Designing a minibinder for a nuclear transport factor 2 family protein

The target is a nuclear transport factor 2 family protein from Sphingobacteriales. Its binding site spans helices, strands and loops, mixing aromatic and methionine side chains with polar groups.

Target sequence: MKINNLIIITMAAALSACIKTDNRGAANTAAAKSMFEAFNRHDWKAMANHYADTASFLDPSFGPQYVKKTRAETAEKYTAMQQMFADIKDDIDAIHASGDVVVVEFTSSGTPQGGQKWHLPICSVLTFNKDGKIIKDATYYDNE

Starting binder, 64 residues: MTKIEKITEMAKEELNEDFLKEFFKAKKKIKDPLKLAIFLLKLGDKAGLPPMRTMVKAMRILFN

In silico complex, binder last:
């Protein structure tokens, strides 16, 4: 009786440790999905809050190098983008997680005022810190 | 250079003479760089400019 209870407790502790180890990728994936949901609601404050206070960005719209941007600057960018494309939307096509990195493949779309709707395949590589905030966002697309 | 000046140089590089006249007419009234860039993108679409390249060029001016 006592030996069986000790064995059960030991096995439960081992399973809890394995579950905790696996949860970072799942938690980071859920955070990435929640950020895209906020993006698609055009809730730019909620979207930007998925980043750390300052994060590093690689994006053709900033140029060829990493730049540091605050949450406020990130929200301001997408507020401006909504004025360019009132229907701006990012549809996830695939999402992959490994450790503190999430790779999101998505199709961005928007309609310029008086123009034709565009569709743009994008790949973003998101690096998360231990608090589940994005500290690095590398975004790649064809801008020709 | 200011953002307005950079947007104006982009318009001179990208638009033909007819669309450039429209741009300068609007520039007299549009003082906000974002609104002027939106107007330039609208003209660029009418002029048949590549939409992604044109958008990225304007965004580099606005956000750097």
């Amino acid at each position: 009786m006592k030996i069986n209870n000790l064995i059960i407790i030991t096995m439960a502790a081992a399973l809890s440790a394995c579950i905790k180890t696996d949860n970072r990728g799942a938690a980071n994936t859920a955070a990435a999905k929640s950020m895209f949901e906020a993006f698609n609601r055009h809730d730019w404050k909620a979207m930007a809050n998925h980043y750390a206070d300052t994060a590093s960005f690689l994006d053709p719209s900033f140029g060829p190098q990493y730049v540091k941007k605050t949450r406020a600057e990130t929200a301001e960018k997408y507020t401006a983008m909504q004025q360019m494309f009132a229907d701006i939307k990012d549809d996830i096509d695939a999402i992959h997680a490994s450790g503190d990195v999430v790779v999101v493949e998505f199709t961005s779309s928007g309609t310029p005022q008086g123009g034709q709707k565009w569709h743009l395949p994008i790949c973003s590589v998101l690096t998360f810190n231990k608090d589940g905030k994005i500290i690095k966002d590398a975004t790649y697309y064809d801008n020709e | 250079m200011t953002k307005i000046e950079k947007i104006t140089e982009m318009a001179k590089e990208e638009l033909n003479e007819d669309f450039l006249k429209e741009f300068f007419k609007a520039k007299k009234k549009i003082k906000d760089p974002l609104k002027l860039a939106i107007f330039l993108l609208k003209l660029g679409d009418k002029a048949g400019l590549p939409p992604m390249r044109t958008m990225v060029k304007a965004m580099r001016i606005l956000f750097n």

The binder meets this site mainly through its third and fourth helices. All structures and binding outcomes here come from computation, not measurement. Each design is made from, and compared with, the parent sequence, meaning the best so far.

Problem: Does N64->Y, at the binder's C-terminus, improve predicted binding, or is it a liability?

Solution: It's a serious liability. Asparagine lies against target F62 and hydrogen bonds to its backbone. With tyrosine, no reliable binding arrangement emerges, perhaps because the ring cannot reproduce the small amide's bond.

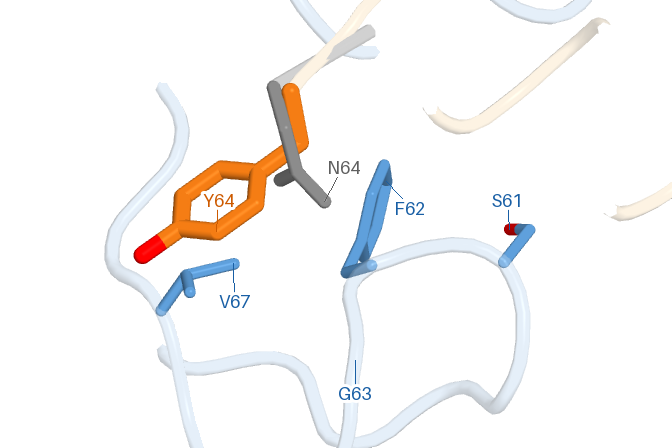
N64->Y beside target S61, F62, G63 and V67, with the old side chain gray, the new one orange and target residues blue. Each close-up shows one of several predicted models, with close polar atoms joined by dashes; the text goes by what most predictions agree on, which may be fewer bonds.

Problem: Rate I38->Y, in the binder's third helix: helps, hurts, or neutral?

Solution: It hurts predicted binding. Isoleucine rests on target Q83 and M84, whereas the tyrosine design cannot be placed with confidence. The ring may be too bulky here.

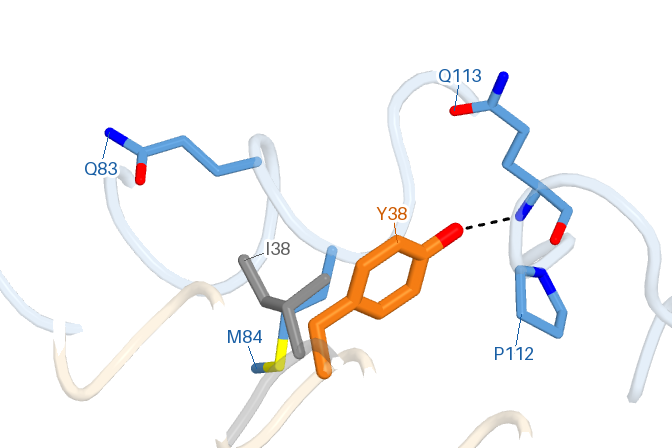
I38->Y near target Q83, M84, P112 and Q113.

Problem: Is complex formation favoured or disfavoured by D45->E in the third helix together with M52->I in the fourth?

Solution: Strongly favoured, the prediction says. Aspartate only grazes the target loop at G114, G115 and Q116, while the longer glutamate settles against P112, G114 and G115. Isoleucine keeps methionine's contacts with target W118, L120 and N143 and adds Y141.

Elsewhere, binder P51 gains target W118 and binder F63 gains target E76, although binder R53 loses its backbone hydrogen bond to target N143. Closer packing plausibly explains the gain, but this design cannot divide the credit. Both substitutions enter the parent sequence.

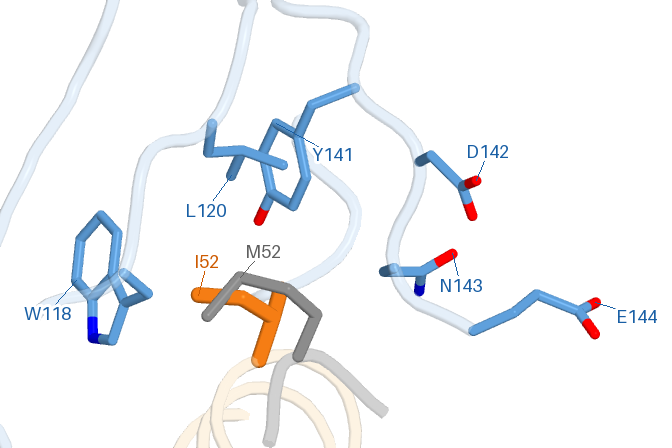
M52->I among target W118, L120, Y141 and N143.

Problem: In what direction, if any, would P51->Y in the fourth helix move predicted binding?

Solution: Sharply downward. Proline contacts target W118, and tyrosine reaches F85 and P112 as well. Yet the neighbouring contacts shift: binder L34 and I38 pick up target M84, while binder L41, E45 and I52 lose target M84, P112 and Y141, respectively. The ring seems to win its contacts at the expense of more useful ones.

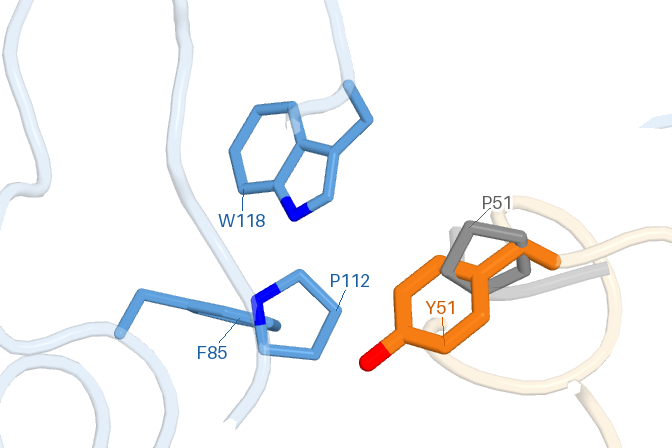
P51->Y with target F85, P112 and W118.

Problem: Does I38->T improve binding, or is it a liability?

Solution: It's predicted to be a major liability. Isoleucine now sits against target Q83, but threonine merely brushes M84. Binder E45 gains a hydrogen bond to the backbone of target Q116, while binder E45, P51 and I52 lose target P112, W118 and Y141, respectively. Since tyrosine also fares poorly, position 38 appears to suit a medium-sized nonpolar side chain.

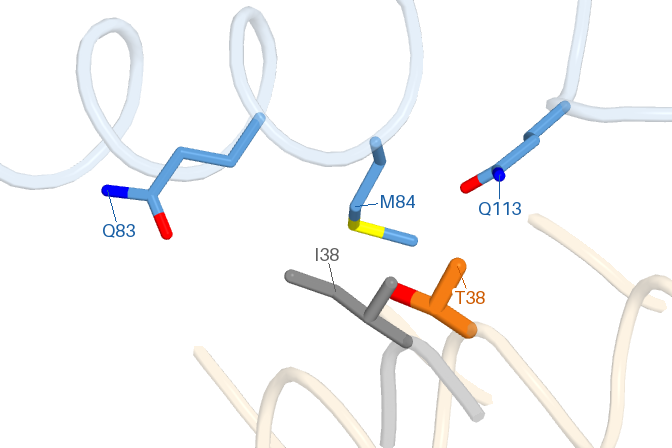
I38->T near target Q83, M84 and Q113.

Problem: Rate A58->L, in the fourth helix: helps, hurts, or neutral?

Solution: It helps modelled binding. Alanine has no consistent target contact, whereas leucine lightly touches target M84, and binder L41 gains target F85. Leucine may act partly indirectly, supporting the nonpolar packing nearby. It joins the parent sequence.

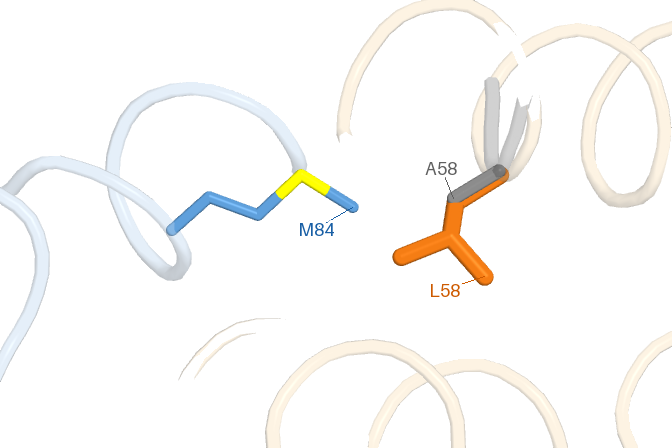
A58->L beside target M84.

Problem: Is complex formation favoured or disfavoured by the reversion I52->M?

Solution: Strongly disfavoured in the prediction. Methionine retains target W118, L120 and N143 but trades Y141 for F85. This isolates position 52 and shows that isoleucine matters in its own right, probably because its compact, branched shape fits against Y141 better than a flexible chain does.

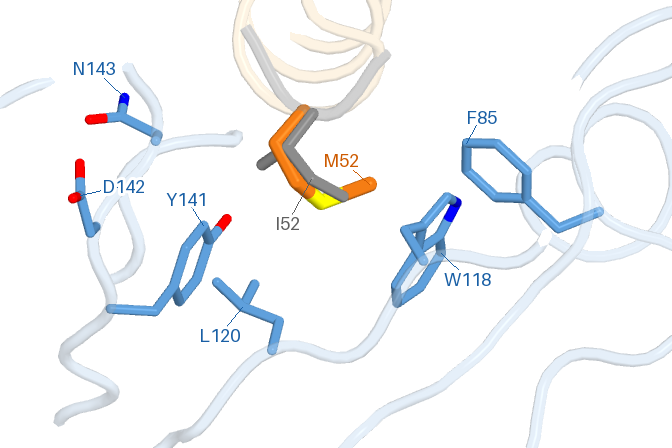
I52->M among target F85, W118, L120, Y141 and N143.

Problem: In what direction, if any, would M55->V in the fourth helix move binding?

Solution: No clear direction; predicted binding stays about level. Methionine contacts target M81 and F85. Valine keeps only F85, and binder M59 loses target S61, so a smaller nonpolar group at F85 apparently suffices. The parent sequence keeps methionine.

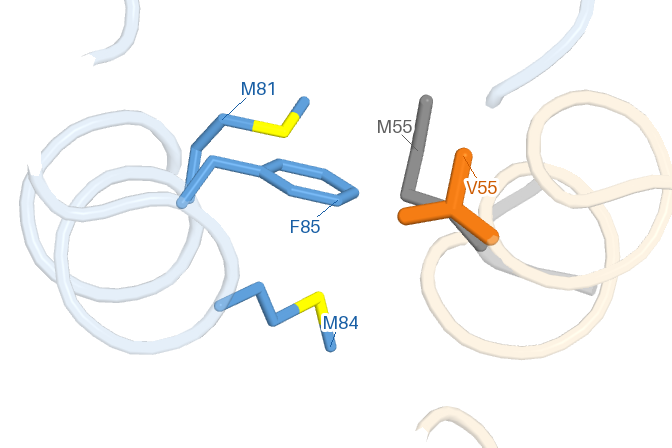
M55->V with target M81, M84 and F85.

Problem: Does pairing L34->P in the third helix with I52->M improve binding, or is it a liability?

Solution: It's a severe liability for computed binding. In the parent sequence, L34 rests on target A80 and I52 nestles among target W118, L120, Y141 and N143. The new design has no dependable placement. Proline may disturb the helix, but I52->M is already costly alone, so proline's share is unknown.

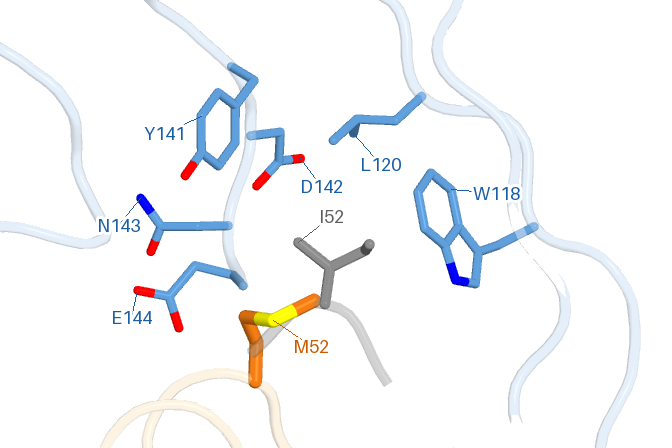
I52->M, overlaid on the pose of the parent sequence, near target W118, L120, Y141 and N143.

Problem: Rate A37->M, in the third helix: helps, hurts, or neutral?

Solution: It hurts predicted binding badly. Alanine just reaches target M84, and with methionine the binder's position becomes uncertain. There may be room here for only a small side chain.

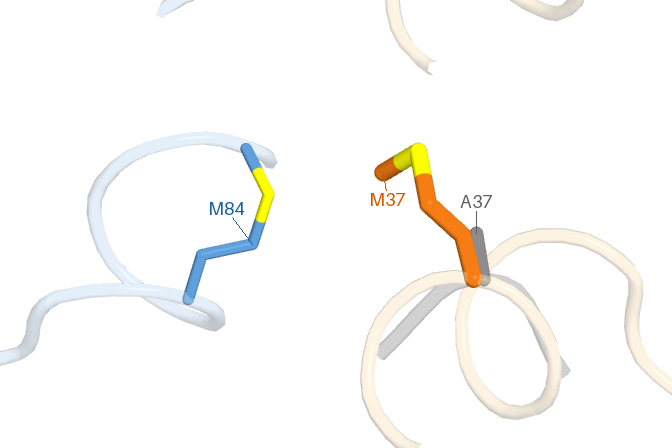
A37->M beside target M84.

Problem: Is complex formation favoured or disfavoured by R53->S in the fourth helix together with N64->F?

Solution: Disfavoured, as modelled. Arginine lies along target E144, while the short serine only skims N143. Phenylalanine contacts target F62 and V67 but gives up asparagine's hydrogen bond to the F62 backbone, and binder M59 loses target S61. The missing bond would fit the tyrosine result at position 64, though either substitution could be responsible.

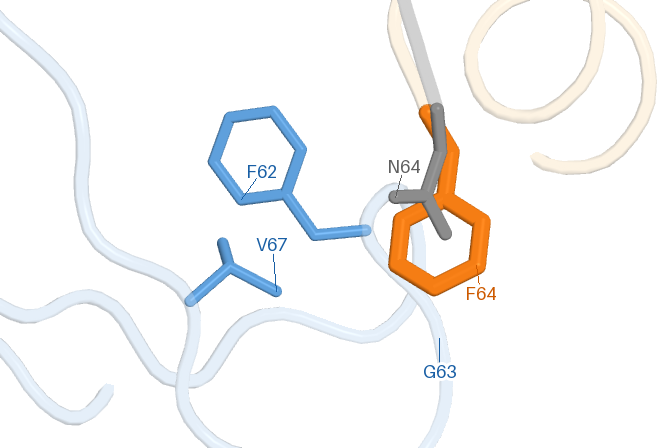
N64->F near target F62, G63 and V67.

Problem: In what direction, if any, would I52->H move predicted binding?

Solution: Steeply downward. Histidine keeps target W118 and L120 but loses Y141 and N143, and binder M59 loses target S61. A flat, polar ring seems ill suited to this largely nonpolar patch, and like methionine it fails to engage Y141.

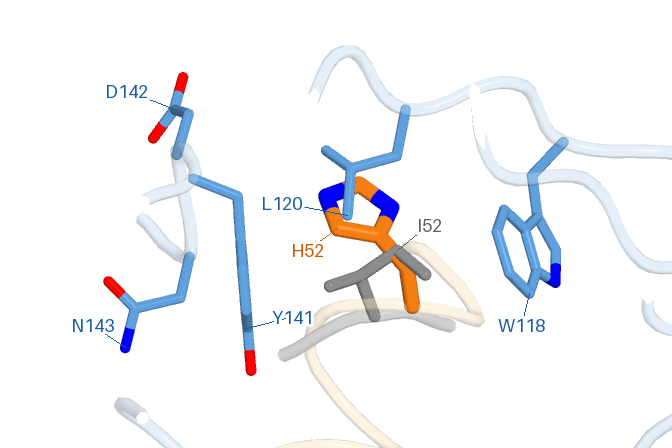
I52->H among target W118, L120, Y141 and N143.

Problem: Does V56->H, in the fourth helix, improve binding, or is it a liability?

Solution: It's expected to be a large liability. Valine fits against the rings of target P60 and Y141, while histidine yields no convincing complex. Its greater size and polarity probably both work against it.

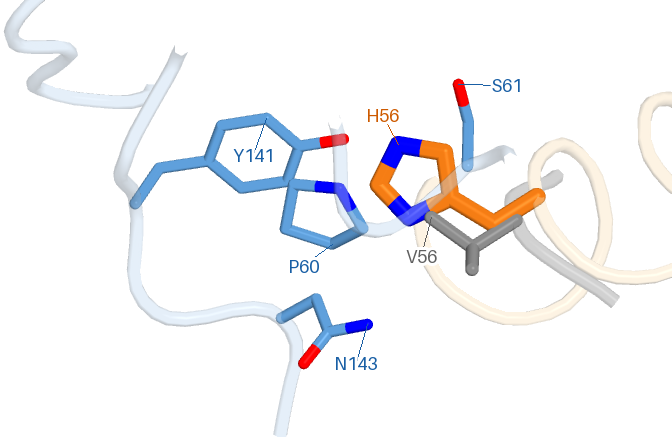
V56->H with target P60, S61, Y141 and N143.

Problem: Rate K42->Y, in the third helix: helps, hurts, or neutral?

Solution: It helps predicted binding. Lysine and tyrosine both lean on target Q113, so the contacts alone do not explain the gain. The ring might offer glutamine a broader, more rigid surface. Tyrosine is carried into the parent sequence.

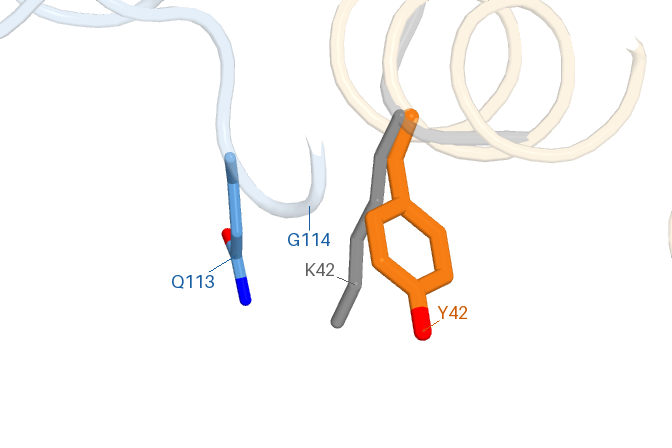
K42->Y beside target Q113 and G114.

Problem: Is complex formation favoured or disfavoured by E45->A?

Solution: Heavily disfavoured in the computation. Glutamate lies against target P112 and G115. With alanine, the binder adopts a different pose, in which this residue meets target Y140. Glutamate's reach to the loop may help hold the binder's orientation.

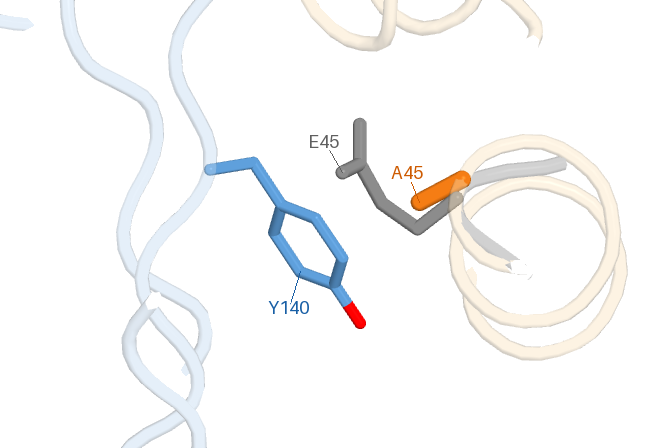
E45->A near target Y140, with the earlier binder overlaid on the new pose.

Problem: In what direction, if any, would L41->N in the third helix move predicted binding?

Solution: Far downward. Leucine spans target M84 and F85. Asparagine keeps only M84, and binder M59 loses target K77. The two side chains are similar in size, so the likely cost is a polar amide placed on a hydrophobic surface.

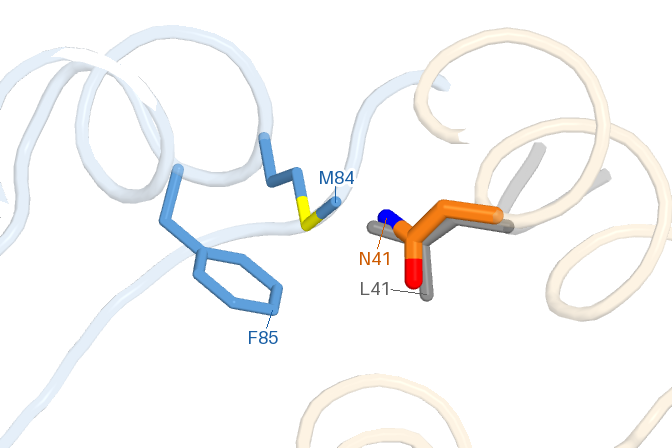
L41->N with target M84 and F85.

The best design overall carries K42->Y, D45->E, M52->I and A58->L. It is predicted to bind far better than the starting binder, with a confidently modelled interface.

Final sequence: MTKIEKITEMAKEELNEDFLKEFFKAKKKIKDPLKLAIFLLYLGEKAGLPPIRTMVKLMRILFN

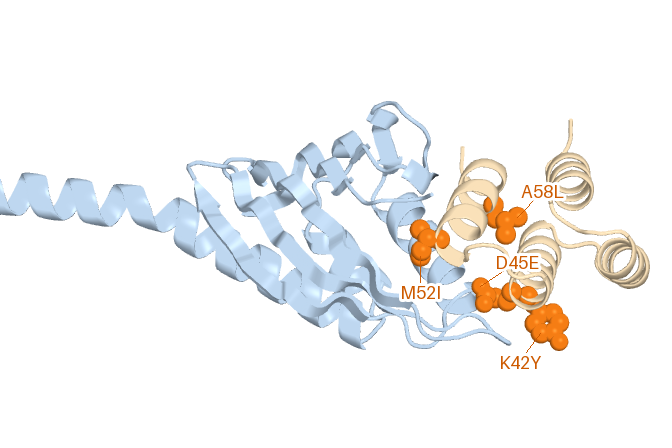
The final complex, with the target pale blue, the binder pale orange and side chains that differ from the start as orange spheres.

What, then, does this target want from a binder? The predictions favour a closely fitted nonpolar centre: isoleucine at binder position 52 against target W118, L120 and Y141, valine at 56 against target P60 and Y141, leucine at 41 across target M84 and F85, and isoleucine at 38 by target Q83. Binder position 55 accepts methionine or valine, and 58 prefers leucine to alanine.

Around that centre, they favour tyrosine at 42 and glutamate at 45 along the target loop from P112 to G115, and asparagine at 64 bonding to the backbone of target F62. Binder M59, R60 and F63 add packing, with R60 and F63 also making hydrogen bonds, though alternatives there are untested. The predictions argue against extra bulk at binder positions 37, 38 and 51, polar replacements at 38, 41, 52 and 56, methionine at 52, alanine at 45 and tyrosine at 64.